A methionine sits on a helix of our target, a LysR substrate-binding domain-containing protein from Lactobacillus. With its neighbours it forms a nonpolar patch bordered by charged residues, the site facing our 121-residue nanobody. All structures and binding changes here are computed, not measured.

Target: MKYYHLFSGHFVAIIPVDHHLSDRVELELDDLAGEKILLMDNNWCPPEQLKLQETIRKKVDDLDISYVNDVEIVSLMVKAGLGITVMPSFVAIEKADEIKAVKLNYPCPAGLWPGLPKR

Starting nanobody: DVQLVESGGGLVQPGGSLRLSCAASGFTVGSASMGWFRQAPGKEREFIGAIRWGTGRTYYEVSEKGRFTISRDNSKNTLYLQMNSLRPEDTAVYYCAANVRRDSSGFRDYWGQGTLVTVSS

In silico complex, binder last:
């Protein structure tokens, strides 16, 4: 089932609760340098997510980046300590177990955003 | 030098079992999160499951839950994947991977060369 929201919020980094960045109030994109980053490789990503990911690719070593094509798998990999991912804050509310959402200092423009597939 | 070497692949009949091994060197297995992935011909590499550094807690992709078990043996510095109730669709090259902390540079993924599992009647 596909649905849309009118949303004006922020992007977050999704981080394991015992990670050294998880205690931060806010992160700069430069703080991701030297971390293992999991990015979405999926055609349903909103343009704003894709733009954020492109910006991250300019700041993070390509060898530290892996692509994942499923949001639920990304969450499992973060819980397992295989990396950090980024997403809009409204997505992170559904994934609060063993992980923390830490605000990214990066603009998240208002607009109609597609909801993630429930399945 | 970090290195991962998978072994234990081979030909097995449907319904059979197989245990894959991933021998690690250059880091201590318990100090890194590690995972199992597979890639069938013509398909993208897919995540099977992972074991978290320190705690040893395991996480599995939902469709694999109950058939596959990940474990580690710190004394042999080895990660295992026990696969039960194998099906032809499990035929793939199986890879282990480790997310190893480098000095001040953060983390780096290391991958083995893979071991082929063929499930065929």
């Amino acid at each position: 089932m596909k649905y849309y929201h009118l949303f004006s919020g922020h992007f977050v980094a999704i981080i394991p609760v015992d990670h050294h960045l998880s205690d931060r109030v806010e992160l700069e994109l430069d703080d991701l340098a030297g971390e293992k980053i999991l990015l979405m490789d999926n055609n349903w990503c909103p343009p704003e997510q894709l733009k954020l990911q492109e910006t991250i690719r300019k700041k993070v070593d390509d060898l530290d980046i892996s692509y994942v094509n499923d949001v639920e798998i990304v969450s499992l990999m973060v819980k397992a300590g295989l990396g950090i991912t980024v997403m809009p804050s409204f997505v992170a509310i559904e994934k609060a177990d063993e992980i923390k959402a830490v605000k990214l200092n990066y603009p998240c423009p208002a607009g109609l955003w597609p909801g993630l597939p429930k399945r | 030098d970090v290195q991962l070497v998978e072994s234990g692949g081979g030909l097995v009949q449907p319904g059979g079992s197989l245990r894959l091994s991933c021998a690690a060197s250059g880091f201590t297995v318990g100090s890194a999160s590690m995972g199992w992935f597979r890639q069938a011909p013509g398909k993208e590499r897919e995540f099977i499951g992972a074991i978290r550094w320190g705690t040893g807690r395991t996480y599995y992709e939902v469709s694999e839950k109950g058939r596959f078990t990940i474990s580690r043996d710190n004394s042999k510095n080895t990660l295992y994947l026990q696969m039960n109730s194998l099906r032809p669709e499990d035929t793939a090259v199986y890879y282990c991977a480790a997310n190893v902390r480098r000095d001040s540079s953060g983390f780096r993924d290391y991958w083995g060369q893979g071991t082929l599992v063929t499930v065929s009647s």

Numbering runs sequentially along each chain, without an antibody scheme. That methionine is target Met77, initially covered by the nanobody's framework residues Phe37 and Phe47. Every change is made in the binder, on the running best.

Q: Ser105 in CDR3 only grazes target Gly34. What does S105G do to recognition?

A: Predicted recognition improves, and we keep the change. Gly105 makes no lasting target contact, so contacts do not explain the gain. Perhaps glycine lets the loop bend more comfortably.

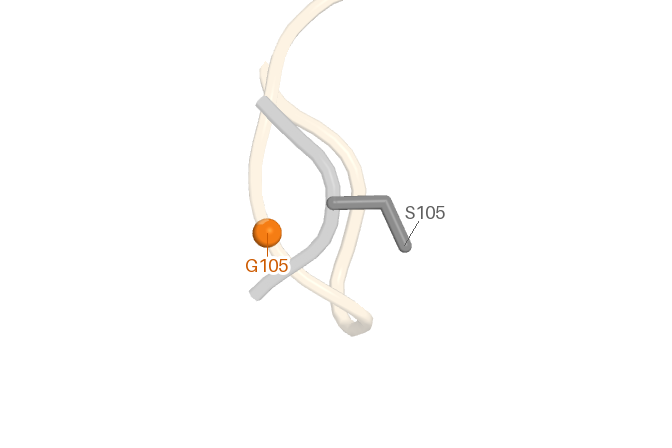
S105G is shown with no target residue near enough to draw; close-ups colour old side chains gray, new ones orange and target residues blue. Throughout, dashed lines are the polar contacts of just the one model drawn; a bond that most other predictions lack is treated as absent in the text.

Q: Asp109 in CDR3 rests against target Lys36 and forms a salt bridge with it. Is D109E positive, negative or null for affinity?

A: Positive, by prediction, and it joins the running best. Glu109 keeps those contacts and adds hydrogen bonds to target Ser66 and, through backbone, Asp64, despite that residue's like charge. Binder Asn99 gains a bond to target Gly81, while binder Glu44 loses one to target Asn69. The longer side chain may let the loop settle better.

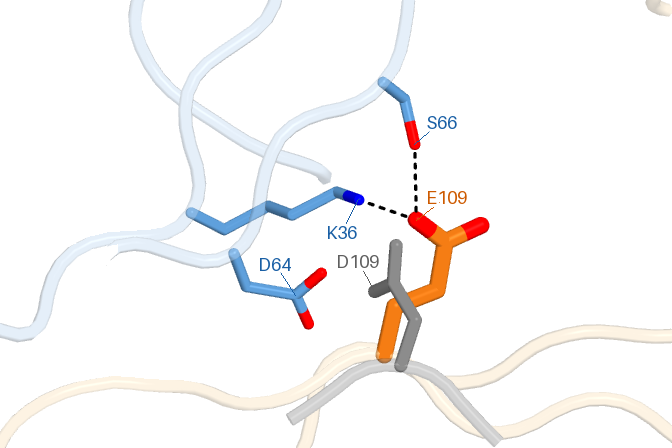
D109E is shown with target Lys36, Asp64 and Ser66.

Q: Ser33 in CDR1 hydrogen-bonds to the target's Ala80 backbone and touches Gly81. In CDR3, Arg101 brushes target His20, while Arg108 meets target Asp64 and holds Asp62 by a salt bridge and a backbone hydrogen bond. Is S33I/R101Y/R108Y worth synthesizing for tighter binding?

A: No, it is predicted to bind worse. The nanobody shifts, putting Ile33 against target Ala92 and Ile93, Tyr101 against target Arg119, and Tyr108 against target Ala92. We cannot blame any one change.

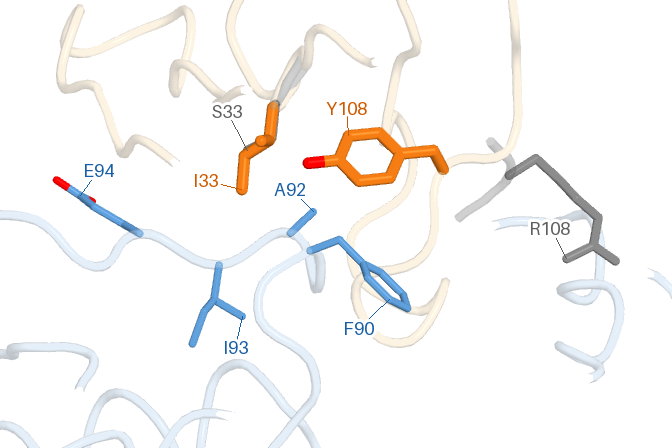
R108Y and S33I appear with target Phe90, Ala92, Ile93 and Glu94, the old binder overlaid on the new pose.

Q: Arg52 in CDR2 pairs with target Asp18, bonds to the Lys79 backbone and lies against Ala80. Is R52W worse than the running best?

A: Yes, predicted binding is far worse, with no reliable placement. Tryptophan is bulky and neutral, so it probably cannot replace arginine's polar links.

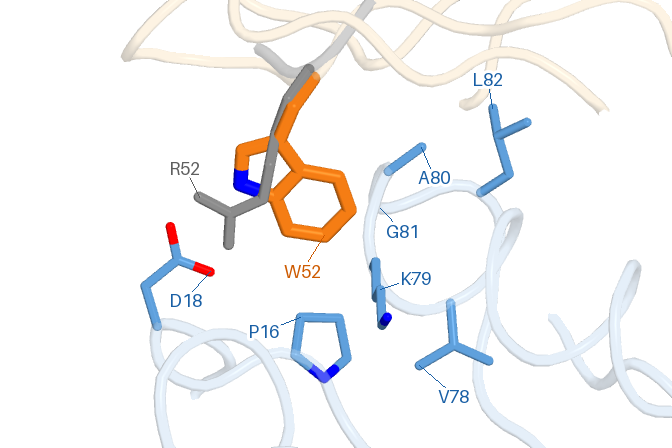
R52W is overlaid on the earlier pose near target Asp18, Lys79 and Ala80.

Q: Trp53 in CDR2 leans on target Asp18. Does W53R improve on the running best?

A: No, predicted binding is on a par, so tryptophan stays. Arg53 forms a salt bridge with Asp18, while binder Tyr59 stops packing against target Glu98. The gain and losses may cancel.

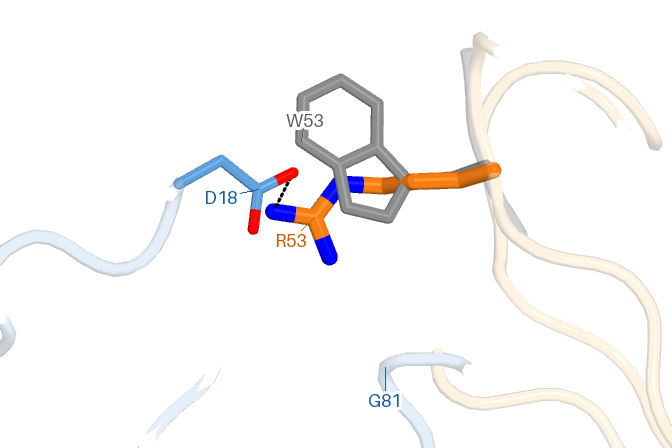
W53R is shown with target Asp18 and Gly81.

Q: Arg57 in CDR2 forms a salt bridge with target Glu98. How does R57H affect recognition?

A: Predicted recognition suffers greatly. Histidine, shorter and mostly neutral, hardly reaches Glu98. Binder Asn99 gains a bond to target Leu82, but CDR3 loses links to target Gly34, Asp62 and Asp64. The original bridge may steady the wider interface.

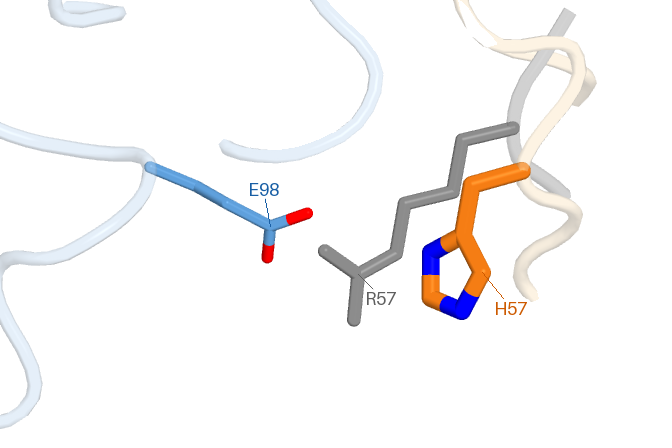
R57H is shown with target Glu98.

Q: Arg108 holds target Asp62 and touches Asp64. How would you rate R108Y alone: positive, negative or null?

A: Strongly negative for predicted affinity, and no convincing pose emerges. A neutral ring probably suits these aspartates much less than a flexible, positive side chain does.

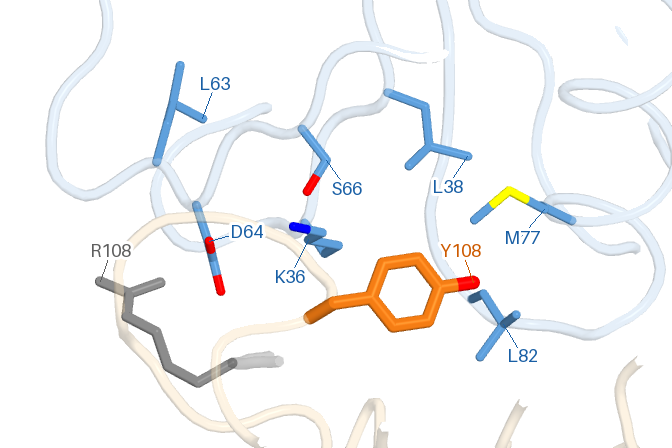
R108Y is overlaid on the earlier pose near target Lys36, Leu63 and Asp64.

Q: Glu109 pairs with target Lys36 and bonds to Asp64 and Ser66. Is E109N worth making for tighter binding?

A: No, it is expected to bind far worse, and its position on the target is uncertain. Asparagine is shorter and uncharged, but the contacts do not establish why this particular side chain fares so poorly.

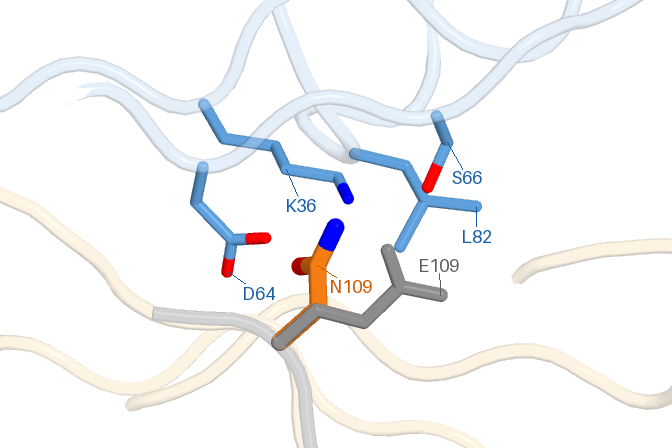
E109N is overlaid on the earlier pose near target Lys36, Asp64 and Ser66.

Q: Return to Arg57 and its bridge to target Glu98. Is R57N worse than the running best?

A: Yes, far worse in the prediction. Asn57 only skims Glu98, and binder Arg102 loses its bridge to target Asp62. As with histidine, reach and positive charge seem to be missing.

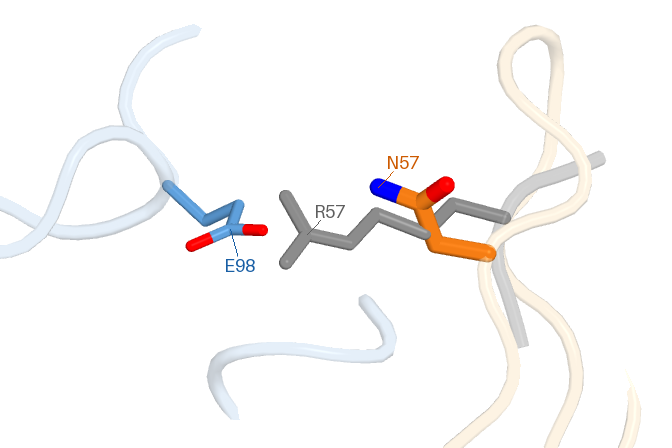
R57N is shown with target Glu98.

Q: Tyr59 in CDR2 lies against target Lys79, Ala80 and Glu98, hydrogen-bonding to the last. CDR3's Arg102 and Arg108 both pair with target Asp62. Does Y59F/R102Y/R108Q improve binding?

A: No, modelled binding declines sharply, leaving no dependable pose. The mutant removes a hydroxyl and two positive charges facing acidic residues, and any of these losses could matter.

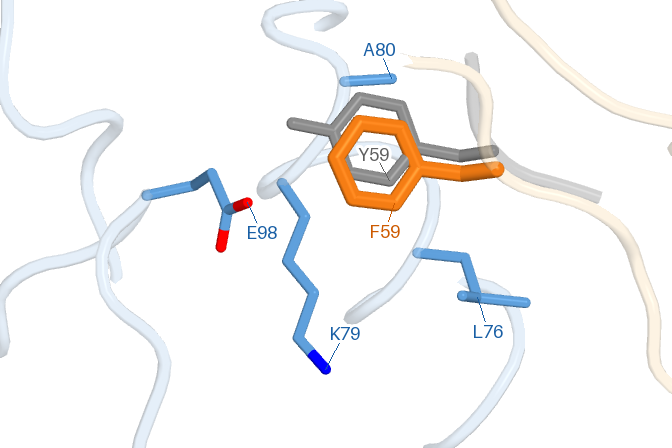
Y59F is shown with target Leu76, Lys79, Ala80 and Glu98.

Q: Ala50 in CDR2 touches target Leu82, while Tyr59 and Arg108 engage target Glu98 and Asp62. What happens to recognition with A50E/Y59F/R108N?

A: It suffers badly in the prediction, and no clear arrangement emerges. Placing a charge against leucine may be costly, but we cannot separate that from the other changes.

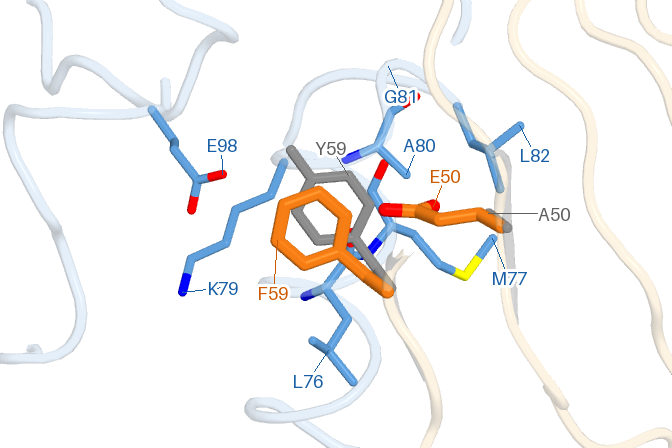
Y59F and A50E are overlaid on the earlier pose near target Met77, Leu82 and Glu98.

Q: In CDR2, Ile51 grazes target Ala80, and Arg52 and Trp53 both meet target Asp18. Is I51L/R52P/W53M positive, negative or null?

A: Strongly negative for computed affinity, without a trustworthy pose. Proline removes arginine's charge and constrains the backbone, a plausible cause that this mutant does not isolate.

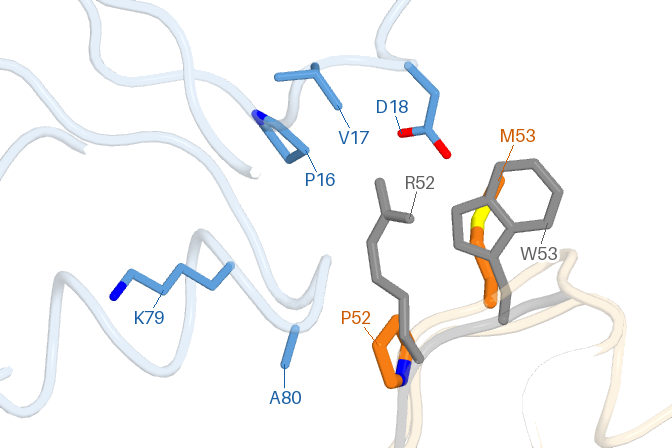
R52P and W53M are overlaid on the earlier pose near target Asp18, Lys79 and Ala80.

Q: Asn99 in CDR3 touches target Lys36 and Leu82 and bonds to the Gly81 backbone. Would you synthesize N99Y for tighter binding?

A: No, it is predicted to bind worse. Tyr99 still touches Lys36 and Leu82, but the Gly81 bond goes, as do backbone bonds from binder Phe107 and Glu109 to target Gly34 and Asp64. The ring may crowd the loop.

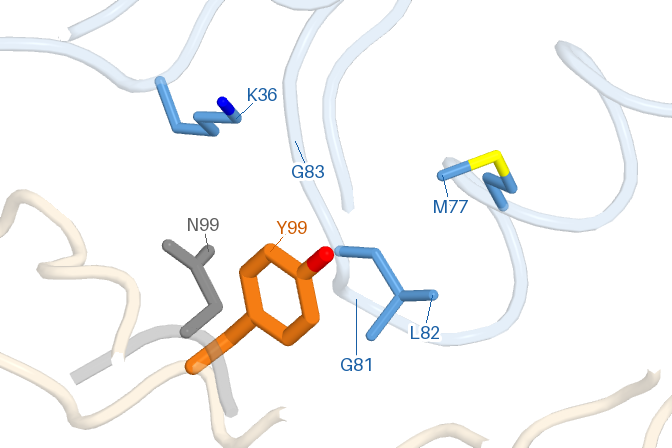
N99Y is shown with target Lys36, Gly81 and Leu82.

Q: Ser33, Tyr59 and Asn99 hydrogen-bond to target Ala80, Glu98 and Gly81, respectively. Is S33M/Y59H/N99H worse than the running best?

A: Yes, predicted binding is far worse, and the mutant cannot be placed with confidence. Disturbing several closely fitted polar contacts together may be too much.

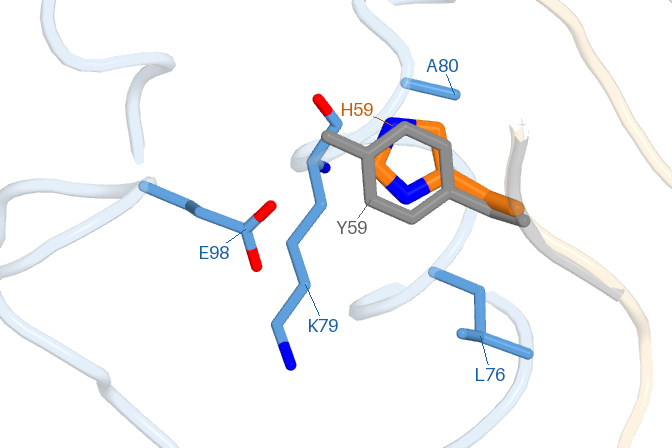
Y59H is overlaid on the earlier pose near target Leu76, Lys79, Ala80 and Glu98.

Q: Arg52 and Trp53 meet target Asp18, and Asn99 sits against target Lys36 and Leu82. Does R52N/W53Y/N99W bind better?

A: No, computed binding falls steeply, with no settled pose. Lost charge at 52 and added bulk at 99 both echo earlier single changes, though their shares here are unknown.

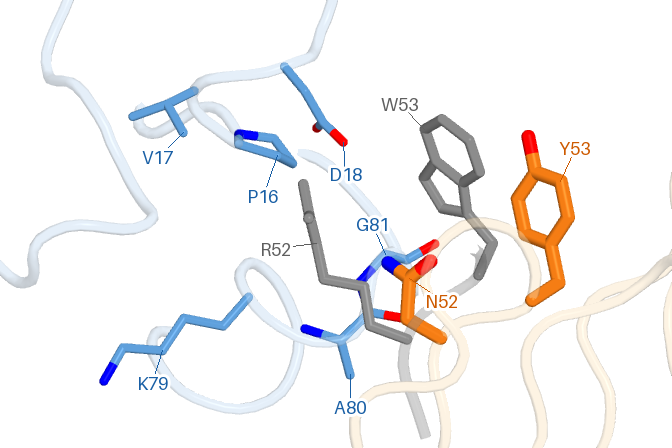
R52N and W53Y are shown with target Asp18, Lys79, Ala80 and Gly81.

Q: Consider Arg108 again, beside target Asp62 and Asp64. What is the effect of R108L on recognition?

A: Predicted recognition suffers severely. Leu108 finds no stable partner, binder Arg102 loses its bridge to Asp62, and binder Glu109 loses its backbone bond to Asp64. A nonpolar side chain seems unable to hold CDR3 against this acidic edge.

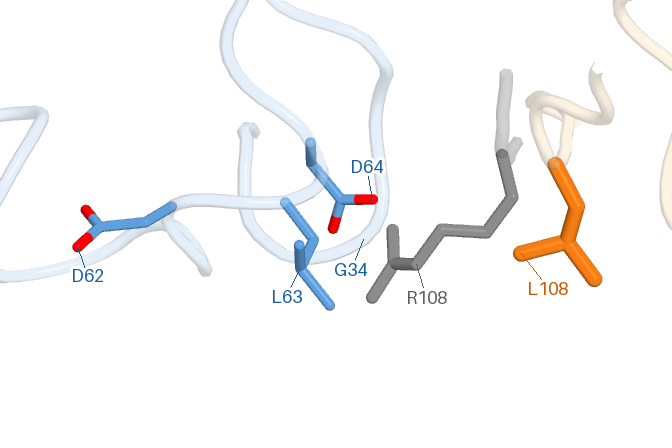
R108L is shown with target Gly34, Asp62, Leu63 and Asp64.

Q: Trp53 rests on target Asp18. In CDR3, Asp103 has no lasting target contact, and Phe107 bonds backbone to backbone with target Gly34. How do you rate W53R/D103P/F107Y?

A: Positive for predicted affinity, and all three changes enter the running best. Arg53 pairs with target Asp18 and bonds to the Gly81 backbone. Tyr107 trades the Gly34 bond for contact with target His19, and binder Asn99 gains a bond to the target's Leu82 backbone. Pro103 remains without a partner but may stiffen the loop. W53R alone is neutral, so the gain presumably needs at least one of the others.

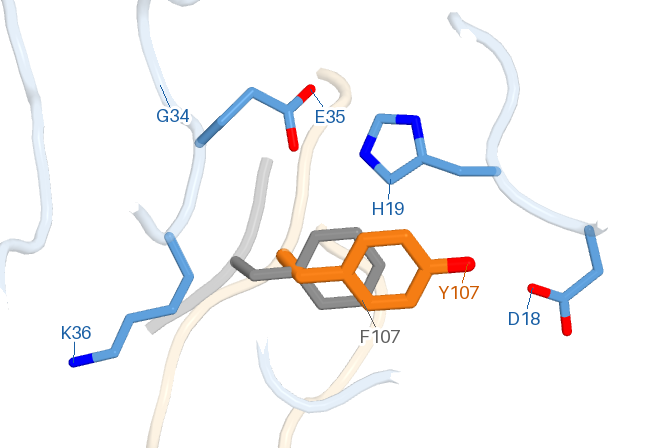
F107Y is shown with target Asp18, His19 and Gly34.

Q: Glu109 still pairs with target Lys36 and makes a backbone bond to the similarly charged Asp64. Is E109S worth synthesizing for tighter binding?

A: Probably not; predicted binding looks unchanged, and glutamate stays. Ser109 touches Lys36 without a salt bridge. Binder Tyr107 gains a backbone bond to that lysine, while binder Asn99 loses its bond to target Leu82. The bridge appears dispensable here, perhaps because the loop compensates.

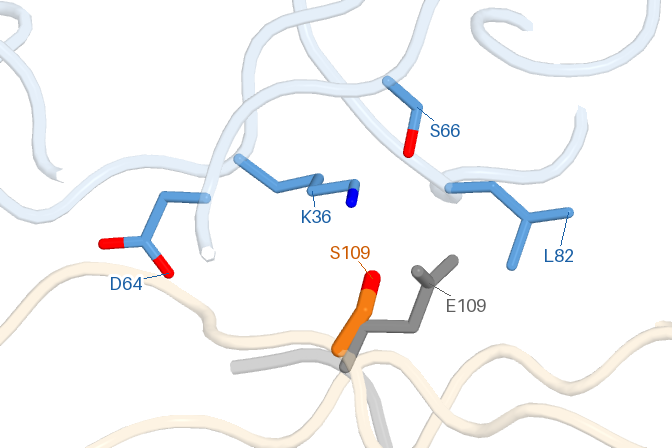
E109S is shown with target Lys36, Asp64, Ser66 and Leu82.

Q: Arg57 pairs with target Glu98, Arg102 holds target Gly34 and Asp62, and CDR3's Gly106 skims target His20, Gly34 and Glu35. Is R57N/R102Y/G106Q worse than the running best?

A: Yes, far worse by prediction. Asn57 and Gln106 merely brush target Glu98 and Gly34, and Tyr102 has no steady partner. Binder Arg53 and Asn99 also lose their bonds to the target backbone. R57N is very damaging alone and could account for much of this.

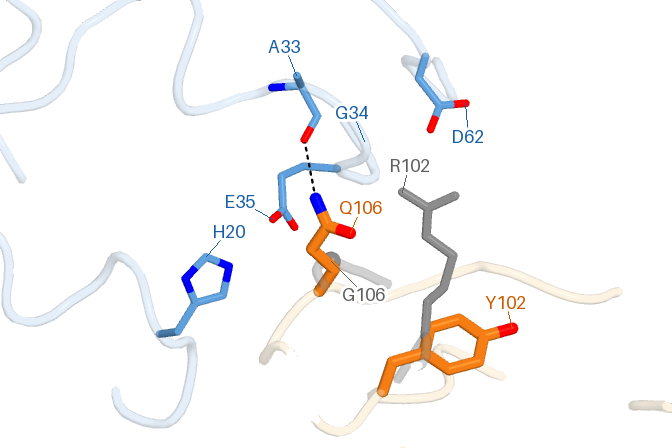
G106Q and R102Y are shown with target His20, Gly34, Glu35 and Asp62.

The best design overall carries W53R/D103P/S105G/F107Y/D109E. It is predicted to bind far better than the start, with a confidently modelled interface.

Final nanobody: DVQLVESGGGLVQPGGSLRLSCAASGFTVGSASMGWFRQAPGKEREFIGAIRRGTGRTYYEVSEKGRFTISRDNSKNTLYLQMNSLRPEDTAVYYCAANVRRPSGGYREYWGQGTLVTVSS

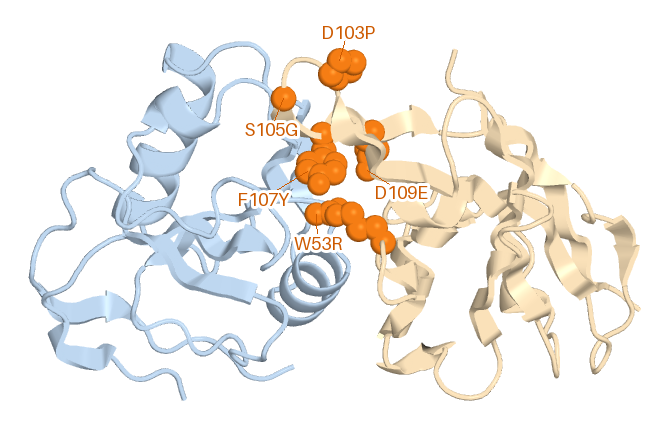
The final complex shows the target in pale blue, the binder in pale orange and side chains differing from the start as orange spheres.

So what does this target want? The predictions favor a nonpolar centre bordered by positive charge. Binder Phe37 and Phe47 cover the target helix around Met77, Ala50 meets target Leu82, and Tyr59 spans target Leu76 to Glu98, though none is tested alone. Small polar residues, binder Ser33 and Asn99, bond to the nearby target backbone.

The clearest preferences are for binder arginines: at 52 for target Asp18, at 57 for target Glu98, and at 108, which pairs with target Asp62 when tested but shows no steady contact in the final complex. Binder Arg53 and Arg102 add bridges to target Asp18 and Asp62. In CDR3, glycine is favored at 105, and glutamate at 109 beats aspartate and asparagine, although serine matches it in the final design. The predictions argue against neutral replacements for Arg52, Arg57 or Arg108, against a bulky ring at 99 and, less certainly, against a charge at 50.